Q: The target is the transcriptional regulator MntR: MGDLSASQEDYLEAILRIQQEKGTVHAKEIADRLQVTRPSVTGALQMLDGEGMVHYAPYDVVTLSQKGIKVAEDVVRRHEALREFFVRILDVPADEATRAACAMEHALSPDILKRLIGFLKQSRKEGA

The starting nanobody is: QVQLVESGGGSVQAGGSLRLSCAASGYTFYFNTFAWFRQAPGKGDERVAVIIALSGSTNYADSVKGRFTISQDNAKNTVYLQMNSLKPEDTALYYCASLPIYYNDDDYDNWGQGTQVTVSS

Predicted structure:
């Protein structure tokens, strides 16, 4: 989990989110979403395939493996915890909160995430 | 904010089937874990099925494995519980609950009002 680069985490998160939005994931959609070139996407997908994180078929269809799904879910958890903190606790506008969460999610250690989640849960119970 | 509304309950004879629906509205469906719970008269709550909406991953209580199936319809923001081979012991108030995906425990914080399922011998 902590062994993947921030870039690799971005790819896995993007794949999971595109799958939820459109059902099928193609390399072009990943390139558009991450604002990177198609050759960069191909290289990243080949590496992730070699590490057992994705299945990259000859027809440009990309799917997550079970291992890839777990990593992508973890990245989304970090993103959404940060976004809730910014929006609900700090009253940050939603678009700015999303950008900040994207920028910060890769720096969240498991310990910091656990503390953040604990805080968010307690604040919901207290109505804060 | 999640609002959860159950439907599909009713009476059925043992061996029969029912499908419950839990319509979720007013928020980001995919960033929640959903669960079906049941409460039989004089008993505590039992979590019978769980789905992580983002990935579609599921988990079941041993008491219902092989008989109940939880699923989702992304277009309708709805979670289903297909209940087959129903037994009198399945008689309960069934209700759905949700929890933000970033929570690591099962302390659900949004609950529906429930739908009654009655299974006669």
């Amino acid at each position: 989990m902590g062994d993947l680069s921030a870039s690799q985490e971005d790819y896995l998160e993007a794949i999971l989110r595109i799958q939820q939005e459109k059902g099928t994931v193609h390399a072009k959609e990943i390139a558009d979403r991450l604002q990177v070139t198609r050759p960069s996407v191909t290289g990243a997908l080949q590496m992730l395939d070699g590490e057992g994180m994705v299945h990259y078929a000859p027809y440009d269809v990309v799917t997550l493996s079970q291992k890839g799904i777990k990593v992508a879910e973890d990245v989304v958890r970090r993103h959404e915890a940060l976004r809730e903190f910014f929006v609900r606790i700090l009253d940050v506008p939603a678009d700015e909160a999303t950008r900040a969460a994207c920028a910060m999610e890769h720096a969240l250690s498991p310990d910091i995430l656990k503390r953040l989640i604990g805080f968010l849960k307690q604040s919901r119970k207290e109505g804060a | 904010q999640v609002q959860l509304v159950e439907s599909g309950g009713g009476s059925v004879q043992a061996g029969g089937s029912l499908r419950l629906s839990c319509a979720a509205s007013g928020y980001t469906f995919y960033f929640n874990t959903f669960a079906w719970f049941r409460q039989a008269p004089g008993k505590g709550d039992e979590r019978v099925a769980v789905i992580i909406a983002l990935s579609g991953s599921t988990n079941y209580a041993d008491s219902v494995k092989g008989r109940f199936t939880i699923s989702q319809d992304n277009a309708k923001n709805t979670v289903y519980l297909q209940m087959n081979s129903l037994k009198p012991e399945d008689t309960a108030l069934y209700y759905c609950a949700s929890l933000p995906i970033y929570y690591n425990d099962d302390d659900y914080d949004n609950w529906g009002q429930g739908t009654q399922v009655t299974v006669s011998s």

A: Every structure and binding outcome here is a computed prediction, not a measurement.

Q: Numbering each chain sequentially, what does changing the binder's asparagine 104 to serine do?

A: Asn104, in CDR3, only grazes the target's Arg77 and Ile117. Predicted binding is about the same, so the starting design remains the incumbent, the best so far. Serine just brushes the target's Lys121, suggesting that neither side chain contributes much here.

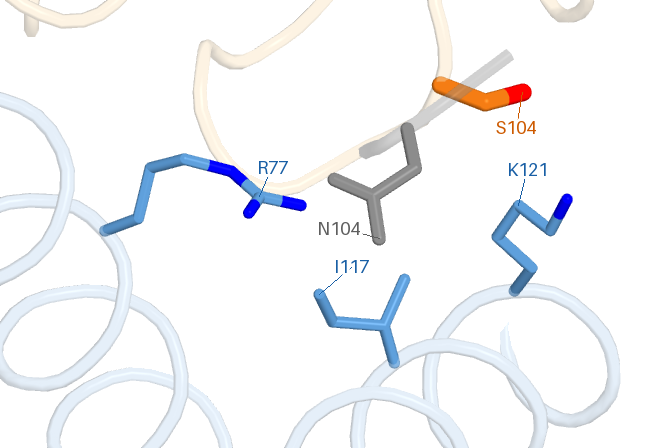
Asparagine 104 to serine, with the old side chain gray, the new one orange, and target Arg77, Ile117 and Lys121 blue. In every panel, a dashed line is a polar contact in that particular model; the text goes by what most predictions agree on, which may be fewer bonds.

Q: What about phenylalanine 31 to tyrosine, tyrosine 102 to aspartate and aspartate 107 to glycine?

A: Phe31 in CDR1 rests against the target's Arg17, Val76 and Glu80. In CDR3, Tyr102 lies along target Arg77, Glu80, Ala81 and Glu84 and hydrogen-bonds to Glu84 and Arg124, while Asp107 forms a salt bridge with target Lys125. The mutant is a predicted loss and is dropped. The model cannot place it reliably, so losing the ring or the salt bridge is only a possible cause.

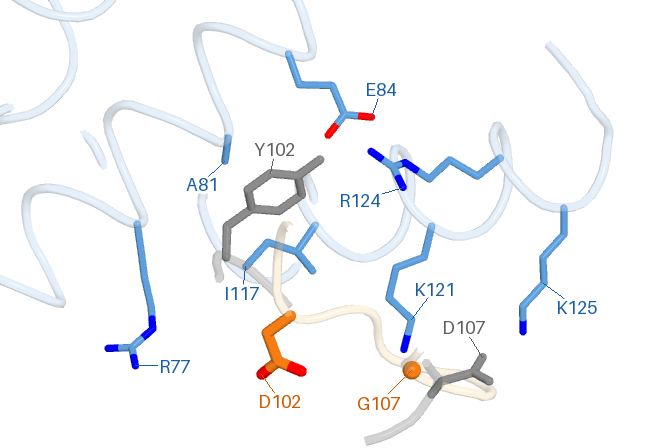
Tyrosine 102 to aspartate and aspartate 107 to glycine, overlaid on the earlier pose beside target Arg77, Glu84, Arg124 and Lys125.

Q: And serine 57 to threonine, tyrosine 102 to phenylalanine and tyrosine 103 to leucine?

A: Ser57 in CDR2 skims target Glu73. Tyr102 sits as just described, and Tyr103 leans on target Lys121 and hydrogen-bonds to Arg124. This mutant is predicted to bind more tightly and becomes the incumbent.

Phe102 gives up the hydrogen bonds but adds target Ile117 and Leu120 to its packing, Leu103 keeps Lys121, and Thr57 still skims Glu73. Elsewhere, binder Leu54 meets Glu73, and binder Gln72 and Asn74 hydrogen-bond to target Gln20. More nonpolar packing may help, though no single replacement can take the credit.

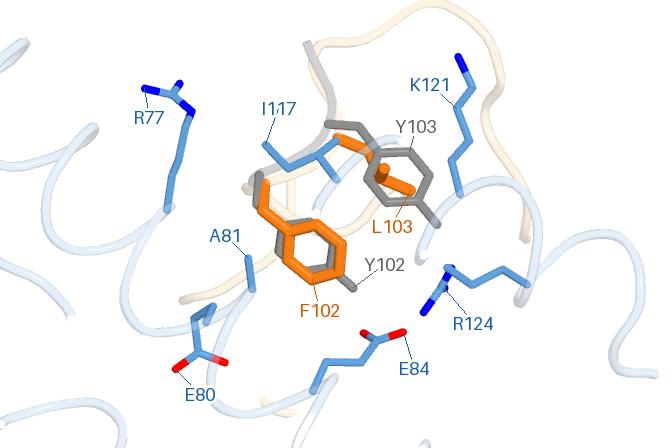
Tyrosine 102 to phenylalanine and tyrosine 103 to leucine, with target Glu80, Glu84, Ile117, Lys121 and Arg124.

Q: How do tyrosine 30 to serine and phenylalanine 31 to leucine fare?

A: In the incumbent, Tyr30 hardly reaches target Gln20, while Phe31 covers Arg17, Val76 and Glu80. The modelled interface improves, and both replacements are kept. Ser30 settles against Gln20, and Leu31 retains only Glu80. Binder Leu54 now packs against Gln20, though it loses Glu73, and both it and binder Gln72 lose their hydrogen bonds to Gln20. Smaller CDR1 side chains may simply fit this surface better.

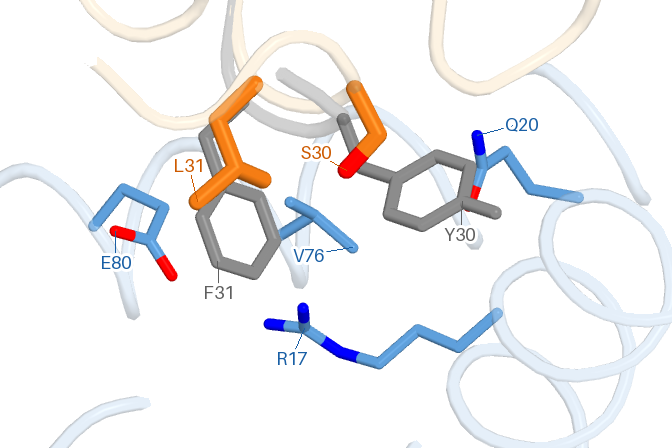
Tyrosine 30 to serine and phenylalanine 31 to leucine, with target Arg17, Gln20, Val76 and Glu80.

Q: What follows from serine 30 to tyrosine, alanine 53 to asparagine and leucine 54 to asparagine?

A: Ser30 contacts target Gln20. In CDR2, Ala53 grazes that residue, and Leu54 nestles among target Leu16, Gln20 and Val76. The predicted loss is large, so the incumbent stays. Tyr30 hydrogen-bonds to target Arg17 and Glu21, and both asparagines make backbone hydrogen bonds with Gln20. However, position 54 loses Val76, and binder Ile101 loses target Glu80. A polar amide probably suits the nonpolar Leu16 and Val76 patch poorly, although the other replacements may share the blame.

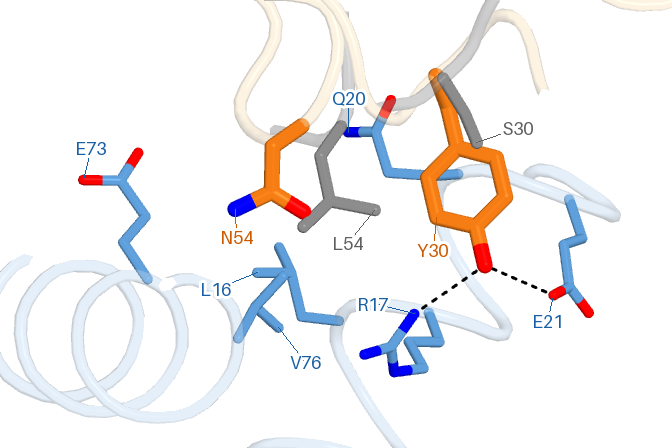
Leucine 54 to asparagine and serine 30 to tyrosine, with target Leu16, Arg17, Gln20, Glu21 and Val76.

Q: What about isoleucine 101 to phenylalanine, leucine 103 to tyrosine and aspartate 107 to glutamate?

A: Ile101 touches target Val76 and Glu80 and has a backbone hydrogen bond with Arg77. Leu103 rests on target Lys121, and Asp107 pairs with Lys125. Predicted binding hardly moves, and the mutant is not adopted. Phe101 lies against target Glu73, Val76 and Arg77, Tyr103 hydrogen-bonds to Glu84 and Arg124, and Glu107 pairs with Lys121. Lost packing, of binder Pro100 on Arg124 and Phe102 on Leu120, may offset these additions.

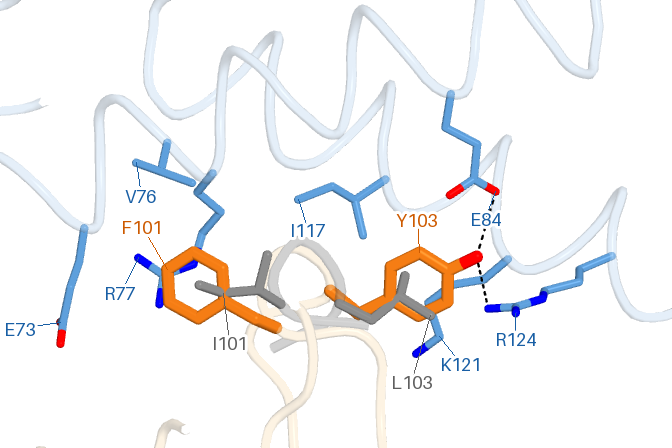
Leucine 103 to tyrosine and isoleucine 101 to phenylalanine, with target Val76, Arg77, Glu84, Lys121 and Arg124.

Q: And isoleucine 52 to histidine, alanine 53 to asparagine and phenylalanine 102 to aspartate?

A: Ile52 lightly touches target Glu73 and Arg77, Ala53 grazes Gln20, and Phe102 spans Arg77, Glu80, Ala81, Glu84 and Leu120. By the model, this mutant is far less likely to bind, and it is discarded. No dependable pose emerges. Plausibly, aspartate both removes the ring's packing and is repelled by the two target glutamates, but its effect is not isolated.

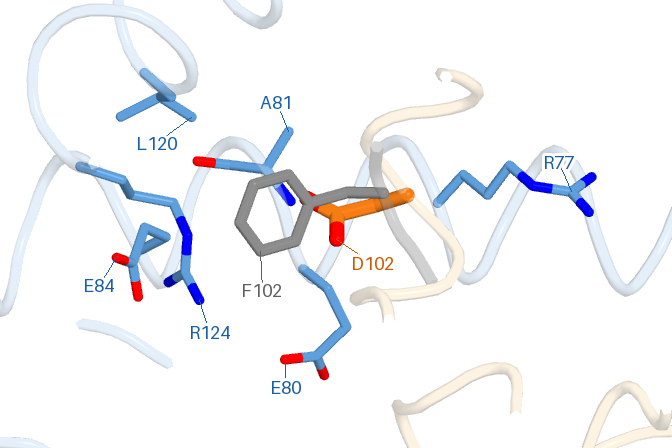
Phenylalanine 102 to aspartate, overlaid on the earlier pose beside target Glu80, Ala81, Glu84 and Leu120.

Q: What happens with threonine 57 to methionine and proline 100 to tryptophan?

A: Thr57 brushes target Ile69 and Glu73, and Pro100 in CDR3 sits against target Arg124. The modelled interface deteriorates, so neither is kept. Met57 reaches target Gln66 and Ile69, and Trp100 spreads over Glu84, Leu120, Lys121 and Arg124. Meanwhile binder Phe102 loses Glu80, Ala81 and Glu84, which suggests that the bulky tryptophan crowds it out of place.

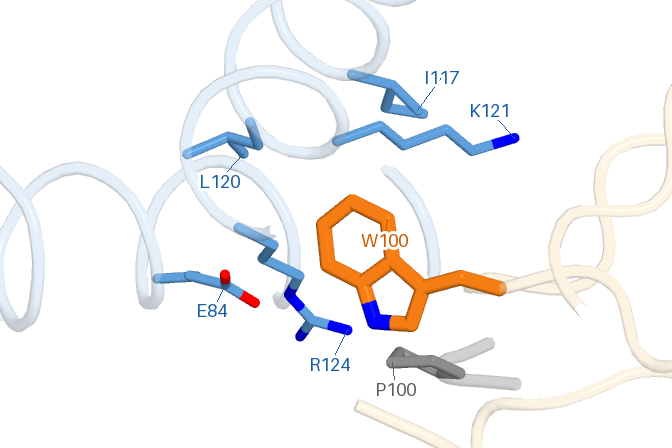
Proline 100 to tryptophan, with target Glu84, Leu120, Lys121 and Arg124.

Q: What does leucine 54 to isoleucine do alone?

A: Leu54 contacts target Leu16, Gln20 and Val76. The replacement brings a predicted gain and joins the incumbent. Ile54 has the same partners, and binder Asp107 adds packing against target Lys121. Branching nearer the backbone may fit the patch better, but the contacts do not establish why.

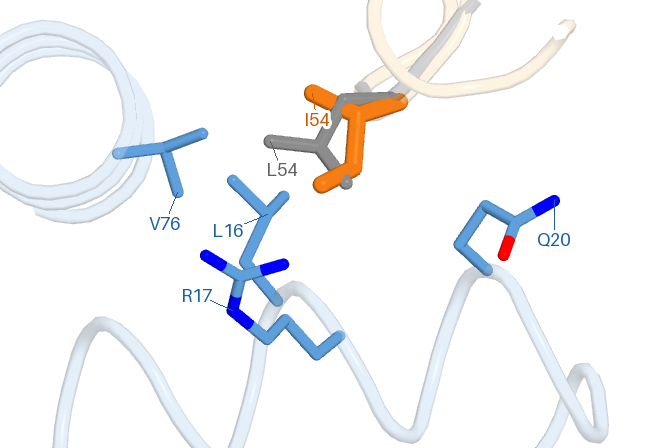
Leucine 54 to isoleucine, with target Leu16, Gln20 and Val76.

Q: How about isoleucine 52 to tyrosine with serine 55 to threonine?

A: Ile52 sits at the fringe of target Glu73 and Arg77, while Ser55, also in CDR2, presses against Glu73 and hydrogen-bonds to it. The mutant is predicted to bind far more weakly and is set aside. Tyr52 finds no stable partner, and Thr55 scarcely reaches Glu73. Binder Thr57 loses the hydrogen bond it makes to Glu73 in the incumbent, and Ile54 leaves target Val76. The added bulk seems to unseat CDR2.

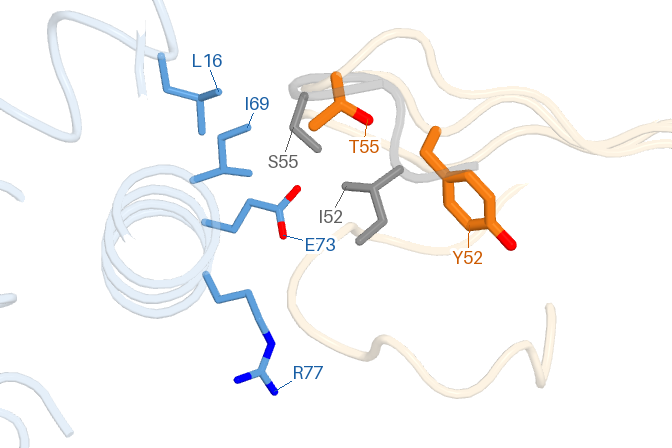
Serine 55 to threonine and isoleucine 52 to tyrosine, with target Ile69, Glu73 and Arg77.

Q: And serine 55 to histidine?

A: Ser55 again starts out bonded to target Glu73. This is a predicted loss, leaving the incumbent in place. His55 keeps a hydrogen bond to Glu73 and also touches target Ile69, but binder Thr57 loses its own bond to Glu73. A small serine probably lets both hydroxyls reach that carboxylate.

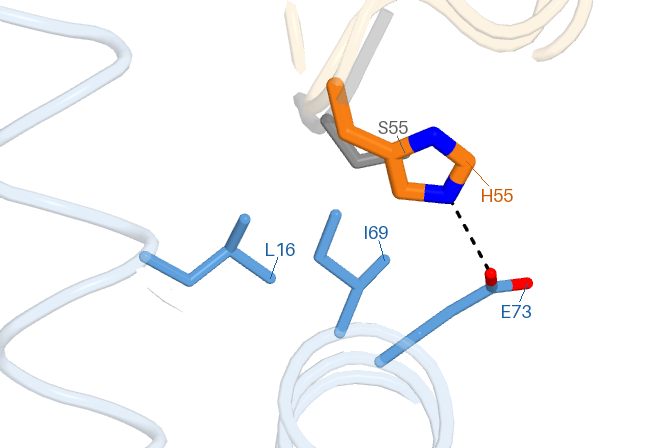
Serine 55 to histidine, with target Leu16, Ile69 and Glu73.

Q: What comes of phenylalanine 102 to tyrosine?

A: Phe102 lies over target Glu80, Ala81, Glu84 and Leu120. Predicted binding is essentially unchanged, and phenylalanine stays. Tyrosine covers the same residues, so the ring appears to matter more than the hydroxyl.

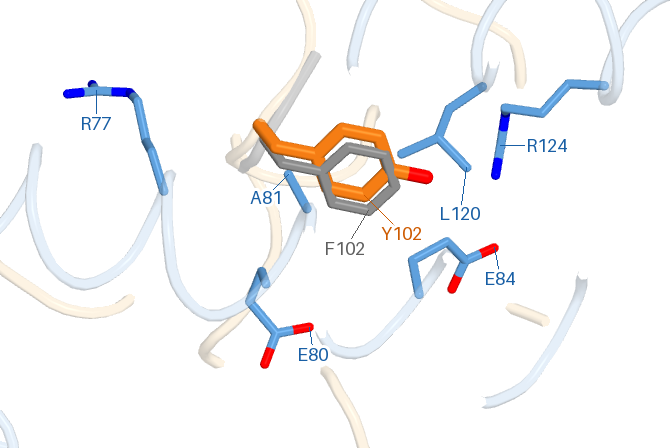
Phenylalanine 102 to tyrosine, with target Glu80, Ala81, Glu84 and Leu120.

Q: What about leucine 103 to lysine?

A: Leu103 rests against target Lys121 and Arg124. The modelled interface deteriorates sharply, so leucine is retained. The nanobody adopts a different pose, in which Lys103 has no lasting contact. Leucine can lie along the carbon chains of those basic residues, whereas another positive charge is probably repelled.

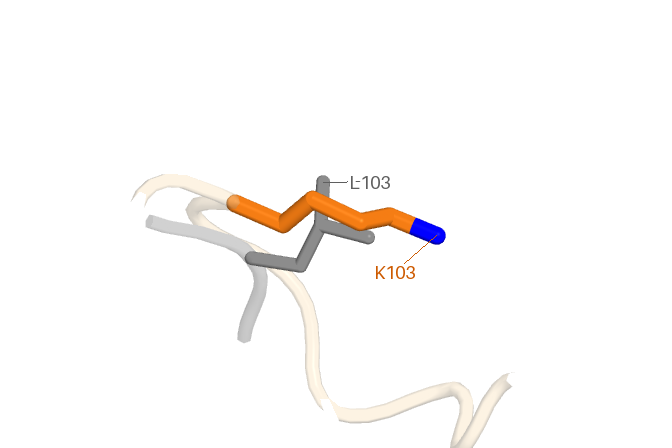
Leucine 103 to lysine, with the old binder overlaid on the new pose and no target residue near enough to draw.

Q: How does aspartate 107 to glutamate fare by itself?

A: Asp107 touches target Lys121 and forms a salt bridge with Lys125. The model finds the mutant about as likely to bind, and the incumbent stands. Glu107 keeps the bridge but not the Lys121 contact, while binder Asn104 picks up target Arg77. Either acid apparently serves.

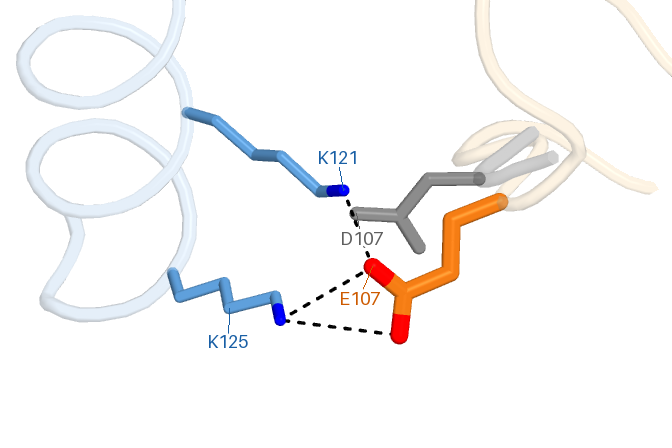
Aspartate 107 to glutamate, with target Lys121 and Lys125.

Q: And serine 30 to tyrosine, isoleucine 54 to leucine and aspartate 107 to glutamate together?

A: Ser30 meets target Gln20, Ile54 covers Leu16, Gln20 and Val76, and Asp107 engages Lys121 and Lys125. Weaker binding is predicted, so none is carried forward. Tyr30 adds target Arg17 and Glu21, Leu54 packs against Leu16, Glu73 and Val76, and Glu107 keeps Lys125. Binder Ser55 and Thr57 both lose contacts with Glu73. Undoing the gain at position 54 likely contributes, and Tyr30 may too.

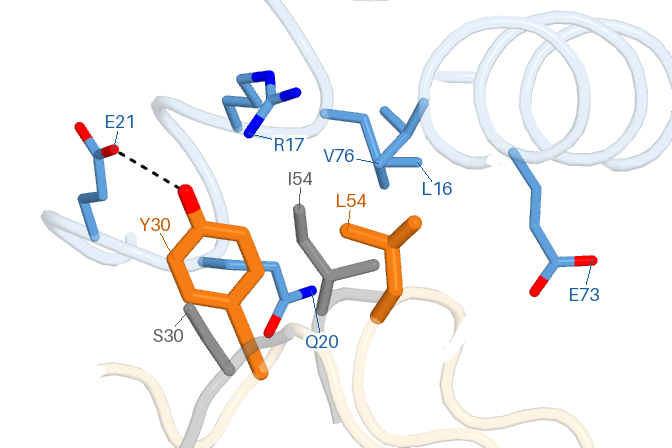
Isoleucine 54 to leucine and serine 30 to tyrosine, with target Leu16, Gln20, Glu21, Glu73 and Val76.

Q: What happens with leucine 31 to tyrosine, isoleucine 52 to threonine and phenylalanine 102 to arginine?

A: Leu31 touches target Glu80, Ile52 skims Glu73 and Arg77, and Phe102 covers Glu80, Ala81, Glu84 and Leu120. A large predicted loss rules this mutant out. Tyr31 hydrogen-bonds to target Arg17, and Thr52 just brushes Glu73. Arg102 forms a salt bridge with Glu84, but loses Leu120 and comes close to the target's positive Arg124. That repulsion and the missing ring may outweigh the new bonds, though the replacements cannot be separated.

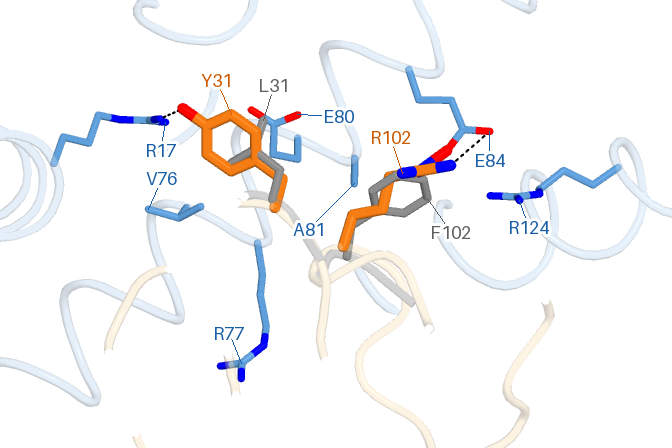
Phenylalanine 102 to arginine and leucine 31 to tyrosine, with target Arg17, Glu80, Glu84 and Arg124.

Q: Which design is best overall?

A: It is the incumbent carrying Ser30, Leu31, Ile54, Thr57, Phe102 and Leu103: QVQLVESGGGSVQAGGSLRLSCAASGYTFSLNTFAWFRQAPGKGDERVAVIIAISGTTNYADSVKGRFTISQDNAKNTVYLQMNSLKPEDTALYYCASLPIFLNDDDYDNWGQGTQVTVSS

It is predicted to bind far more tightly than the starting nanobody, and its interface is modelled with confidence.

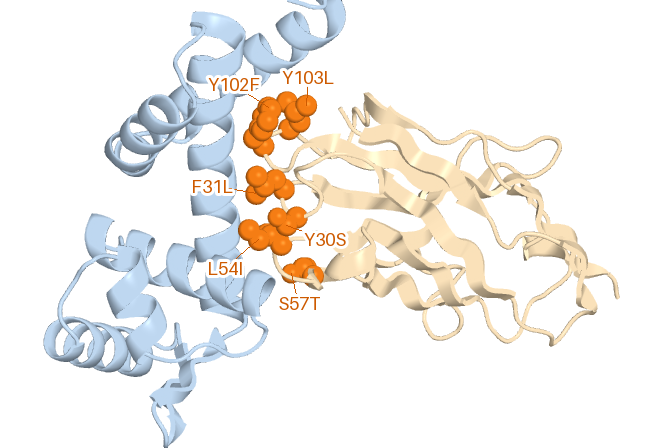
The whole final complex, with the target pale blue, the binder pale orange and side chains that differ from the start as orange spheres.

Q: What does this target want from a binder?

A: The predictions favor nonpolar packing on its helices, supported by well-placed polar groups. In CDR2, that means isoleucine at 54 against target Leu16, Gln20 and Val76, with the small hydroxyl residues Ser55 and Thr57 bonding to target Glu73. In CDR3, it means Ile101 against target Val76, Arg77 and Glu80, an aromatic ring at 102 over Ala81 and Leu120, and an uncharged residue such as leucine at 103. Either acid at 107 pairs with target Lys125, and the unvaried Asp109 pairs with Arg124. In CDR1, the smaller Ser30 and Leu31 are favored as a pair.

The predictions disfavor lysine at 103 and histidine at 55. On the less direct evidence of combined replacements, they also disfavor either charge at 102, a polar residue at 54, and large rings at 52 or 100. Extra contacts appear to be a poor trade when they dislodge Phe102 or loosen CDR2's hold on the target.